The target is a peptidase inhibitor family I36 protein from Streptomyces.

Target sequence: MIRRRIACLALLTSAVTATGMATASAAPGDTMNMCGSQLTPAGYVDTQWWNSWSCGSGTFNPNMKQIKQLTGYPVGTEVNACASTWPPAGWTITRSYYSGACRYSAVPSFDPNSWTLRRTS

Starting minibinder sequence: DPKIRMLQKLNARFQRLVERGEISEEALEALKEELRRSGIFSSAELKMVYFQLWQAYRRAKAQ

A model of the two together, with the target as the first chain:
Amino acid sequence: MIRRRIACLALLTSAVTATGMATASAAPGDTMNMCGSQLTPAGYVDTQWWNSWSCGSGTFNPNMKQIKQLTGYPVGTEVNACASTWPPAGWTITRSYYSGACRYSAVPSFDPNSWTLRRTS
Amino acid sequence: DPKIRMLQKLNARFQRLVERGEISEEALEALKEELRRSGIFSSAELKMVYFQLWQAYRRAKAQ
Repeated sequence: MIRRRIACLALLTSAVTATGMATASAAPGDTMNMCGSQLTPAGYVDTQWWNSWSCGSGTFNPNMKQIKQLTGYPVGTEVNACASTWPPAGWTITRSYYSGACRYSAVPSFDPNSWTLRRTS
Repeated sequence: DPKIRMLQKLNARFQRLVERGEISEEALEALKEELRRSGIFSSAELKMVYFQLWQAYRRAKAQ
């Protein structure tokens, strides 16, 4: 008797035909956008930052972010995330690197701004 | 890579404090001070991590 909640969710991802037609209603990896000034909810990480004037105007500073749900991924899953969100419980940092998608600072830099996170528990 | 090990250590300690219900502004300041005392992070890196820890603290207190 095997508890495979994760296998069910992972296997629902069809190849090309899964373009927005996945049968799982709420799955790990679901994303949404929010203004950067809002606190990222528990269980989510930031995965991309950009400027959107719907979150404020008069600057090119990044002010909007994409967040991704990590709740429900199996142990051993790796996810790349912006270093603007502290890792959720059960996840650890395995790599630190630079990504253009994660320029969340107003100060231009090529310093590391991204993490690979691995679920360990 | 000493930076990653320090971040892993801080994360483990932060998560234990949250799990035990012991997270507080004082506990957060202690984590920040340990990070600063390590001497392996630049001022810019420290500012970034302080901001992230503050947000994580707010999230933990809101639950």

All structures and outcomes here are computed, and none has been measured in the laboratory.

## Trial 1: V49L/Q52D

The starting design is the first baseline, the best design so far. Its V49 rests on target W86, while its Q52 touches target A83, S84 and W115 and hydrogen-bonds to Y104 and the A83 backbone. What does V49L/Q52D do?

Result: The variant ranks far lower and cannot be placed reliably on the target, so both edits are dropped. A shorter, charged side chain at 52 may miss the glutamine's partners, but leucine could also be responsible.

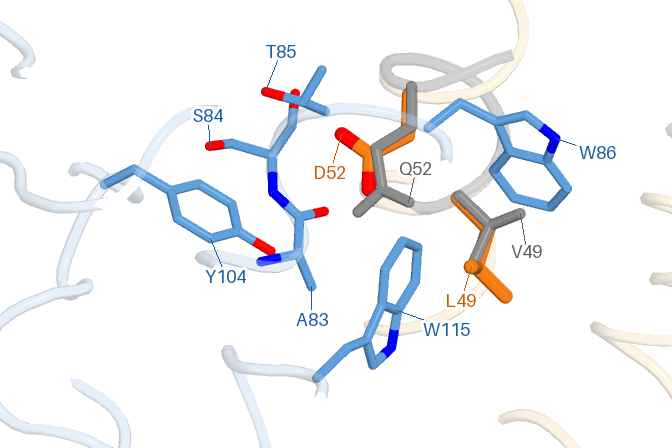
V49L/Q52D overlaid on the baseline pose near target A83, W86 and Y104, with old side chains gray, new ones orange and target residues blue. Dashes in these pictures mark polar contacts in a single prediction; the text goes by what most predictions agree on, which may be fewer bonds.

## Trial 2: Q15E/Q52D

Binder Q15 hydrogen-bonds to the backbone of target P87 and touches A89. How does Q15E/Q52D fare, replacing two contacting amides with acids?

Result: Binding is predicted to be much weaker, with no dependable pose, and the baseline stays. Carboxylates cannot donate hydrogen bonds as glutamine does, which might matter at either position.

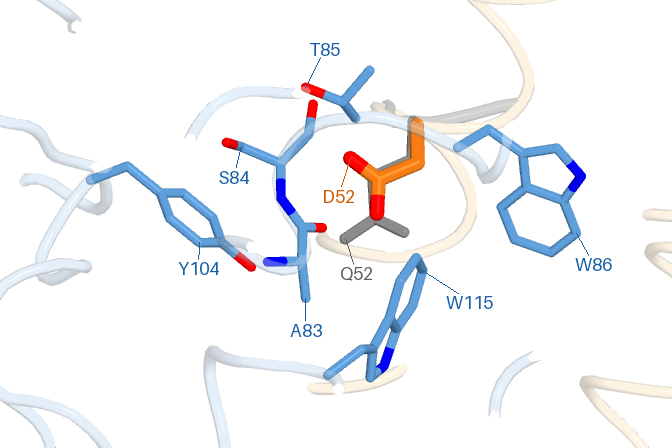
Q52D superimposed on the baseline pose beside target A83, S84 and Y104.

## Trial 3: L7Y/R58K

Binder L7 lies against target W86 and I93, and binder R58 against target L39. What follows from L7Y/R58K?

Result: The pair is predicted to be very harmful and is discarded. The binding mode becomes uncertain. Lysine preserves the charge, so crowding by tyrosine is a plausible but unproven cause.

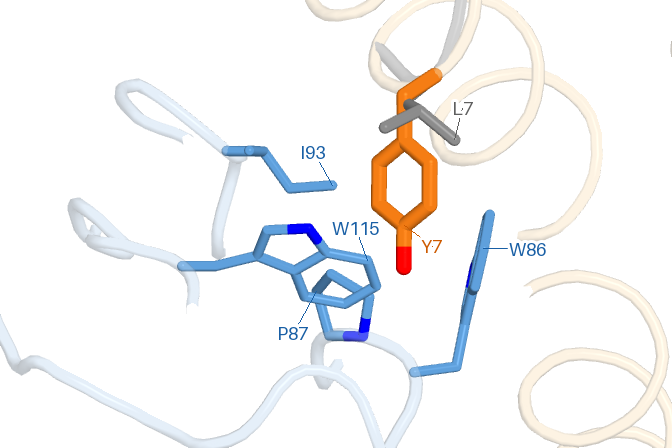
L7Y overlaid on the baseline pose near target W86 and I93.

## Trial 4: Q15R

Binder Q15 meets the target loop at P87 and A89. Does Q15R, longer and positively charged, suit that spot?

Result: It ranks lower, so glutamine stays. Arginine may fit the loop less well, though there is no trustworthy pose to check.

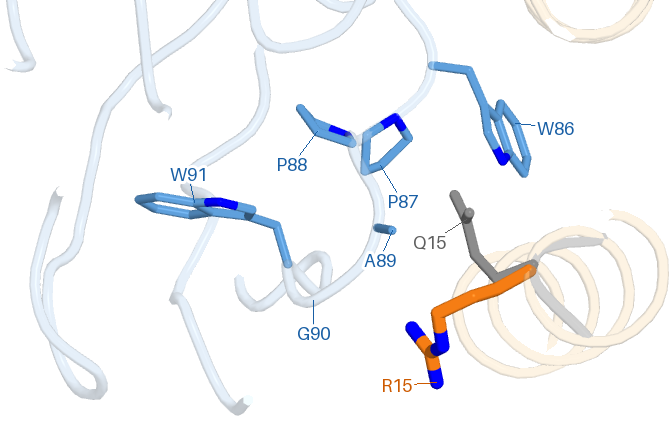
Q15R superimposed on the baseline pose by target P87 and A89.

## Trial 5: N11K/R59H

Binder N11 touches target W86 and P87, hydrogen-bonding to W86 and the W91 backbone. Binder R59 lies along target L39 and P41 and bonds to the T40 backbone. What happens with N11K/R59H?

Result: The design is predicted to bind far more weakly and is set aside, its placement unresolved. Lysine may bring charge into a greasy patch, and histidine lacks arginine's reach.

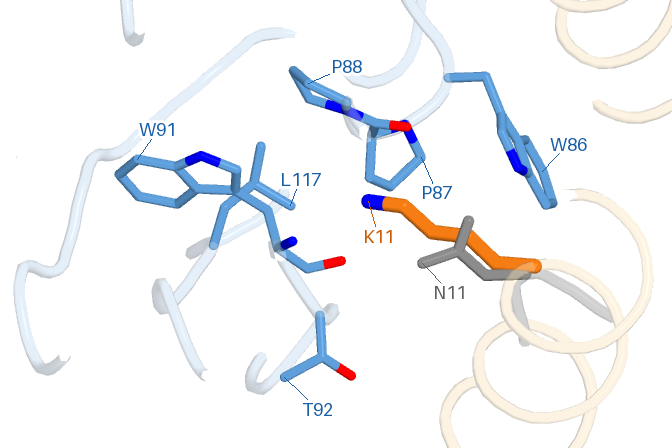
N11K overlaid on the baseline pose near target W86, P87 and W91.

## Trial 6: Q52F

Binder Q52 sits among target A83, S84, Y104 and W115. With aromatic neighbors at hand, how does Q52F do?

Result: It ranks much lower, without a reliable pose, and is not kept. The ring may simply be too bulky for this space.

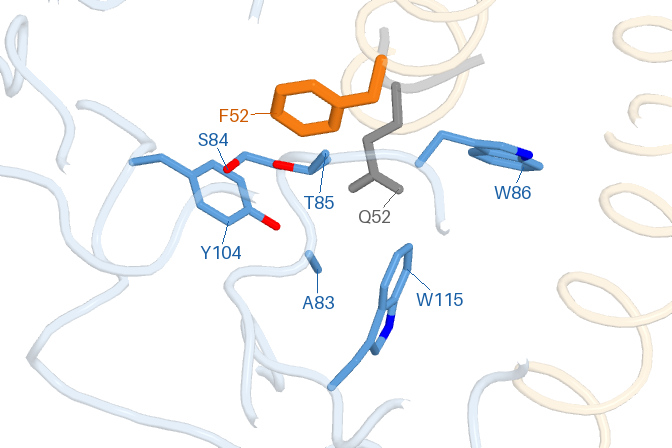
Q52F with target A83, S84, Y104 and W115.

## Trial 7: Q15F/R59I

Binder Q15 and R59 hydrogen-bond to the target backbone at P87 and T40, respectively. What if Q15F/R59I makes both hydrophobic?

Result: Predicted binding weakens sharply, and the baseline holds. Neither new side chain can form those bonds, but the modelled complex is too uncertain to show which loss matters.

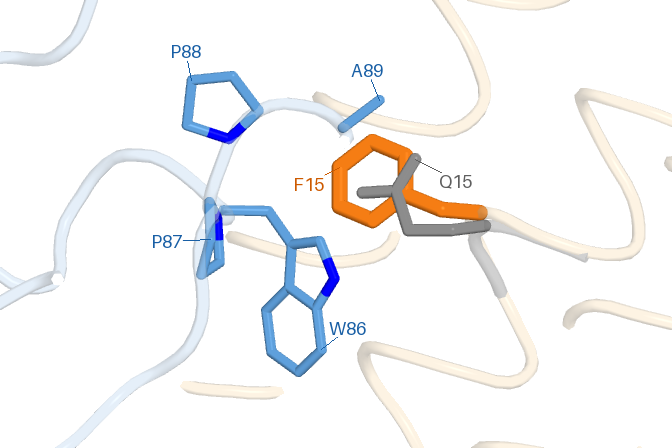
Q15F superimposed on the baseline pose beside target P87 and A89.

## Trial 8: F14G/A56S

Binder F14 and A56 press on target W86 from different helices. What is the effect of F14G/A56S?

Result: These edits are predicted to be highly harmful, leave no convincing pose and are dropped. Glycine removes a ring and tends to loosen helices, while serine adds polarity, so either could disturb the packing around W86.

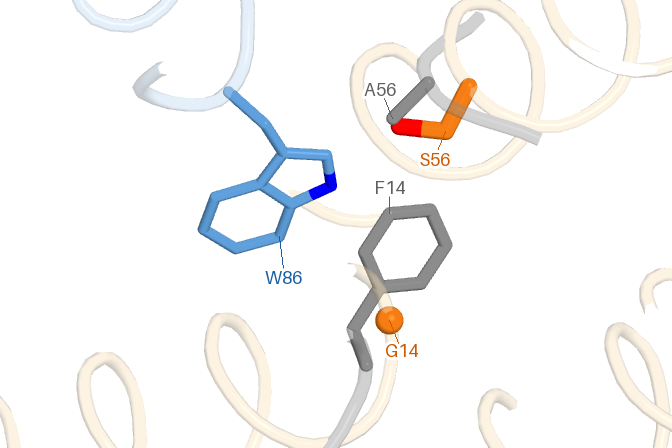
F14G/A56S around target W86.

## Trial 9: N11I/M48Q

Binder N11 hydrogen-bonds to target W86 and the W91 backbone, and binder M48 leans on target Y104. How does N11I/M48Q, exchanging polar and nonpolar character, compare?

Result: It is predicted to bind far more tightly and becomes the baseline. I11 packs against W86, and Q48 hydrogen-bonds to Y104 and the target's P112 backbone. Binder F51 now reaches target S84 and Y104, and binder Q52 bonds to W86, while binder Q15 loses its contacts. Nonpolar cover for W86 and a polar partner for Y104 could both contribute.

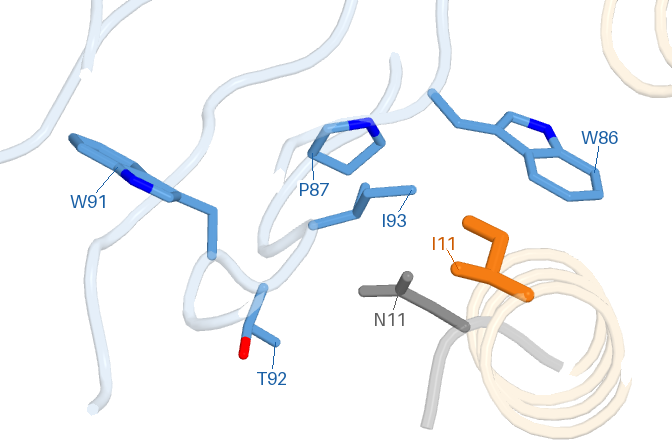
N11I beside target W86, P87 and W91.

## Trial 10: Q8N

Binder Q8 touches target I93 and hydrogen-bonds to its backbone. What does Q8N, one carbon shorter, change?

Result: The edit is predicted to be helpful and joins the baseline. N8 keeps both interactions. Binder I11, Q15 and R59 gain contacts with target P87, A89 and P41, respectively, while a few on the third helix disappear, including Q48's bond to target P112. The shorter amide may let the first helix settle closer.

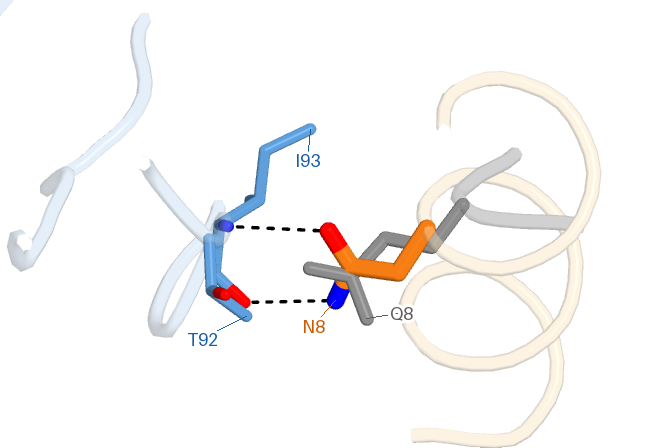
Q8N next to target T92 and I93.

## Trial 11: R59E

In this baseline, binder R59 touches target T40 and P41 and hydrogen-bonds to the backbone at Y44 and W86. What comes of reversing its charge with R59E?

Result: The design ranks far lower, so arginine stays. E59 touches only target L39. Arginine probably supplies long-reaching donors for backbone carbonyls, consistent with the earlier pairs containing histidine or isoleucine here.

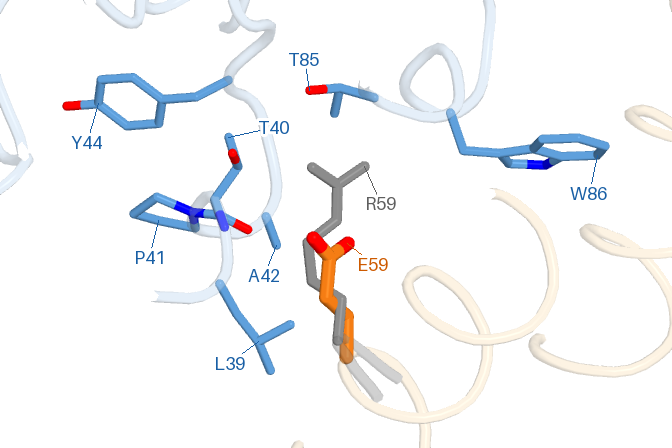
R59E near target L39, T40, P41, Y44 and W86.

## Trial 12: L7Q/Q55F

Binder L7 now nestles against target I93 and W115, while binder Q55 only grazes target L39. Where does L7Q/Q55F rank?

Result: It ranks lower and is not adopted. Q7 keeps the same neighbors, and F55 packs on L39. An amide in a hydrophobic spot may cost more than the ring gains, though the edits are not tested separately.

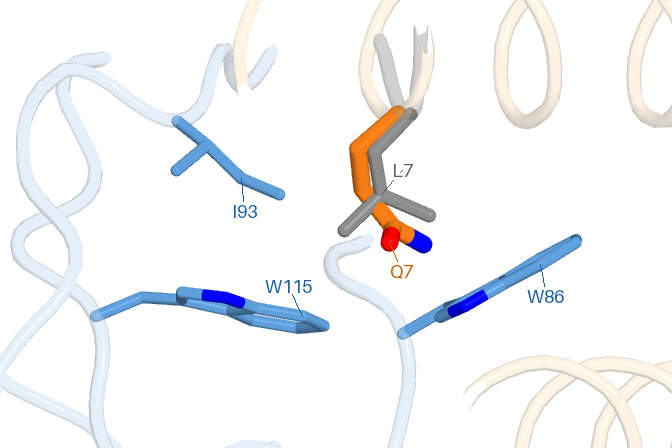
L7Q among target W86, I93 and W115.

## Trial 13: L53A

Binder L53 also contacts target W86. What happens when L53A trims it to a methyl group?

Result: The edit is predicted to be harmless, ranking about level, and the baseline retains leucine. A53 still touches W86, and small gains and losses occur elsewhere. Leucine's full bulk seems dispensable here.

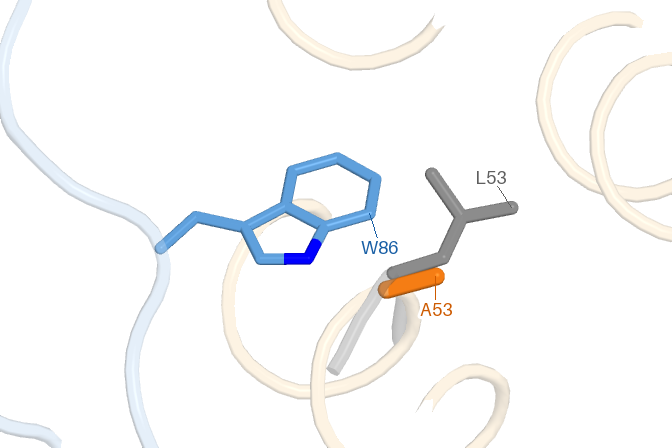
L53A against target W86.

## Trial 14: F14I

Binder F14 sets its ring against target W86. How does F14I, hydrophobic but not aromatic, perform?

Result: Weaker binding is predicted, and phenylalanine remains. I14 still meets W86, but binder R59 loses its hold on target P41 and Y44, while binder Q55 gains a bond to the target's S84 backbone. A broad ring probably covers the tryptophan better.

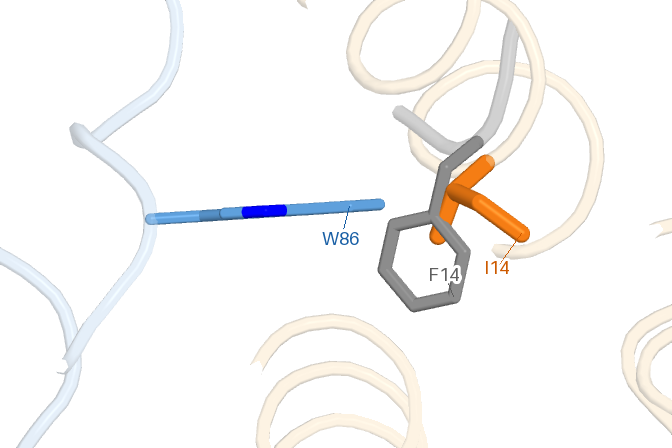
F14I against target W86.

## Trial 15: I11V

Binder I11 packs against target W86 and P87. Does the single carbon removed by I11V matter?

Result: The variant is predicted to bind much more weakly, so isoleucine stays. V11 touches the same residues, but other contacts shift, including the loss of binder Q52's bond to W86 and binder L7's packing on target W115. Close filling of this space appears to matter beyond hydrophobicity alone.

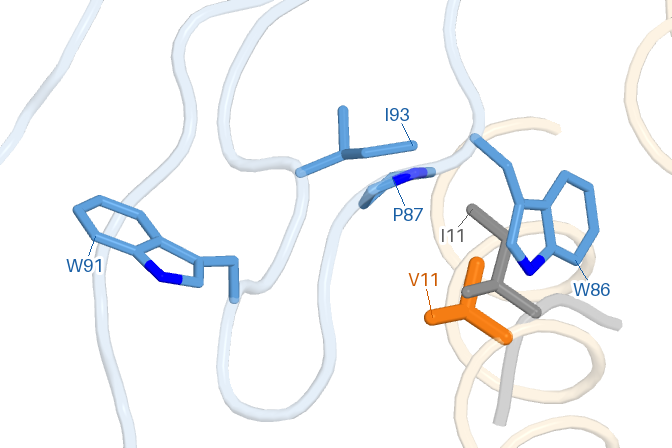
I11V beside target W86 and P87.

## Trial 16: A44S/Q52P

Binder A44 has no consistent target partner. Binder Q52 touches target W86 and W115 and hydrogen-bonds to W86 and the A83 backbone. What does A44S/Q52P do, with a proline inside the third helix?

Result: The pair ranks higher and becomes the baseline. S44 hydrogen-bonds to target D111, and P52 fits against target S84, T85 and W86. Binder Q48's backbone bonds to target Y104, although binder E45 comes close to the like-charged D111. Proline often disrupts helices, but its compact, neutral ring may fit where aspartate and phenylalanine apparently do not. Serine's bond could equally explain the gain.

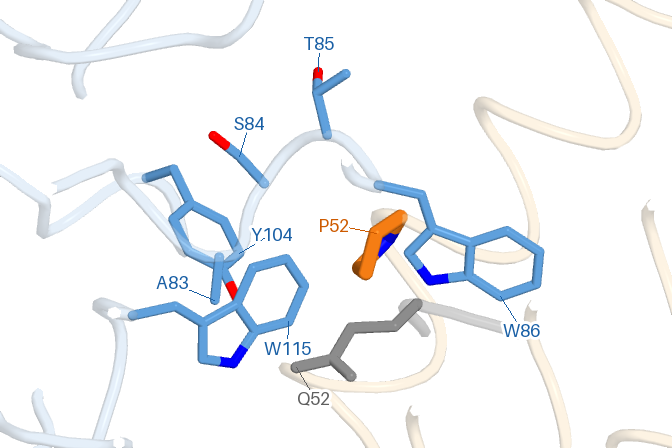
Q52P with target S84, T85 and W86.

## Trial 17: N8W

Binder N8 touches target I93 and hydrogen-bonds to its backbone. How does the much larger side chain of N8W fare?

Result: It is predicted to be very harmful and is dropped. W8 packs on target T92 and I93 and bonds to T92, but loses the backbone bond. Both amides tried here make that bond, suggesting that it matters more than added surface.

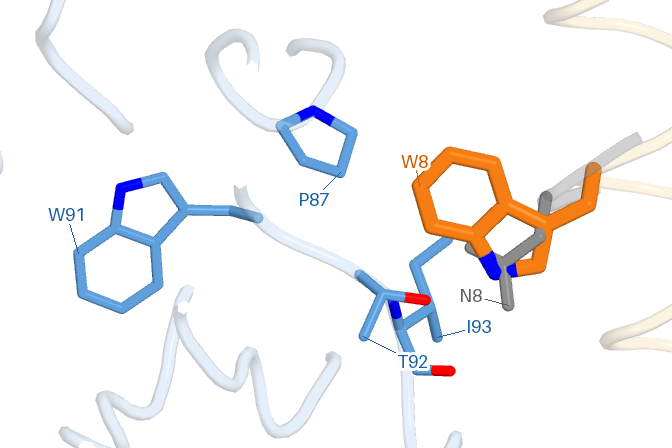
N8W near target T92 and I93.

## What the target wants

The best design comes from trial 16 and carries Q8N/N11I/A44S/M48Q/Q52P. It ranks far above the start, with a confidently modelled interface.

Final sequence: DPKIRMLNKLIARFQRLVERGEISEEALEALKEELRRSGIFSSSELKQVYFPLWQAYRRAKAQ

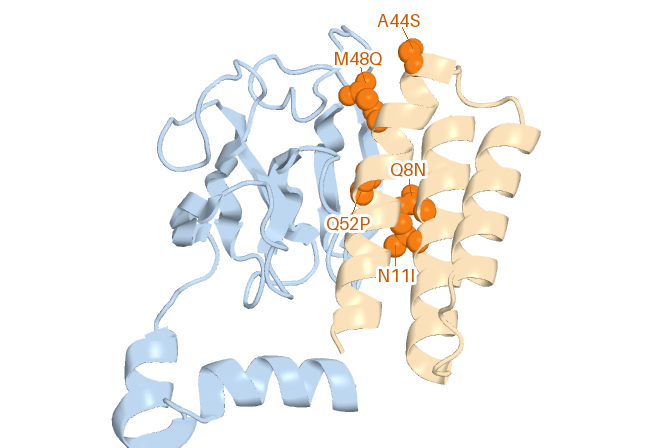
The final complex, with the target pale blue, the binder pale orange and the changed side chains as orange spheres.

The predictions favor a close, nonpolar enclosure of target W86, formed by binder L10, I11, F14, P52, L53 and A56. Isoleucine is preferred to valine at 11 and phenylalanine to isoleucine at 14, whereas 53 tolerates alanine. Binder L7 adds hydrophobic packing on target I93 and W115, and binder F51 on target W49, S84 and Y104.

Around this core, they favor hydrogen bonds to the target backbone: a short amide at binder position 8 for I93, and arginine at 59 for the loop around T40. Binder Q48, S44 and P52 belong to favored pairs of edits, so their individual value remains uncertain.

The predictions argue against bulky aromatics at binder positions 8 and 52, smaller side chains at 11 and 14, glutamate at 59 and arginine at 15. On evidence from paired edits only, they also discourage aspartate at 52 and tyrosine or glutamine at 7.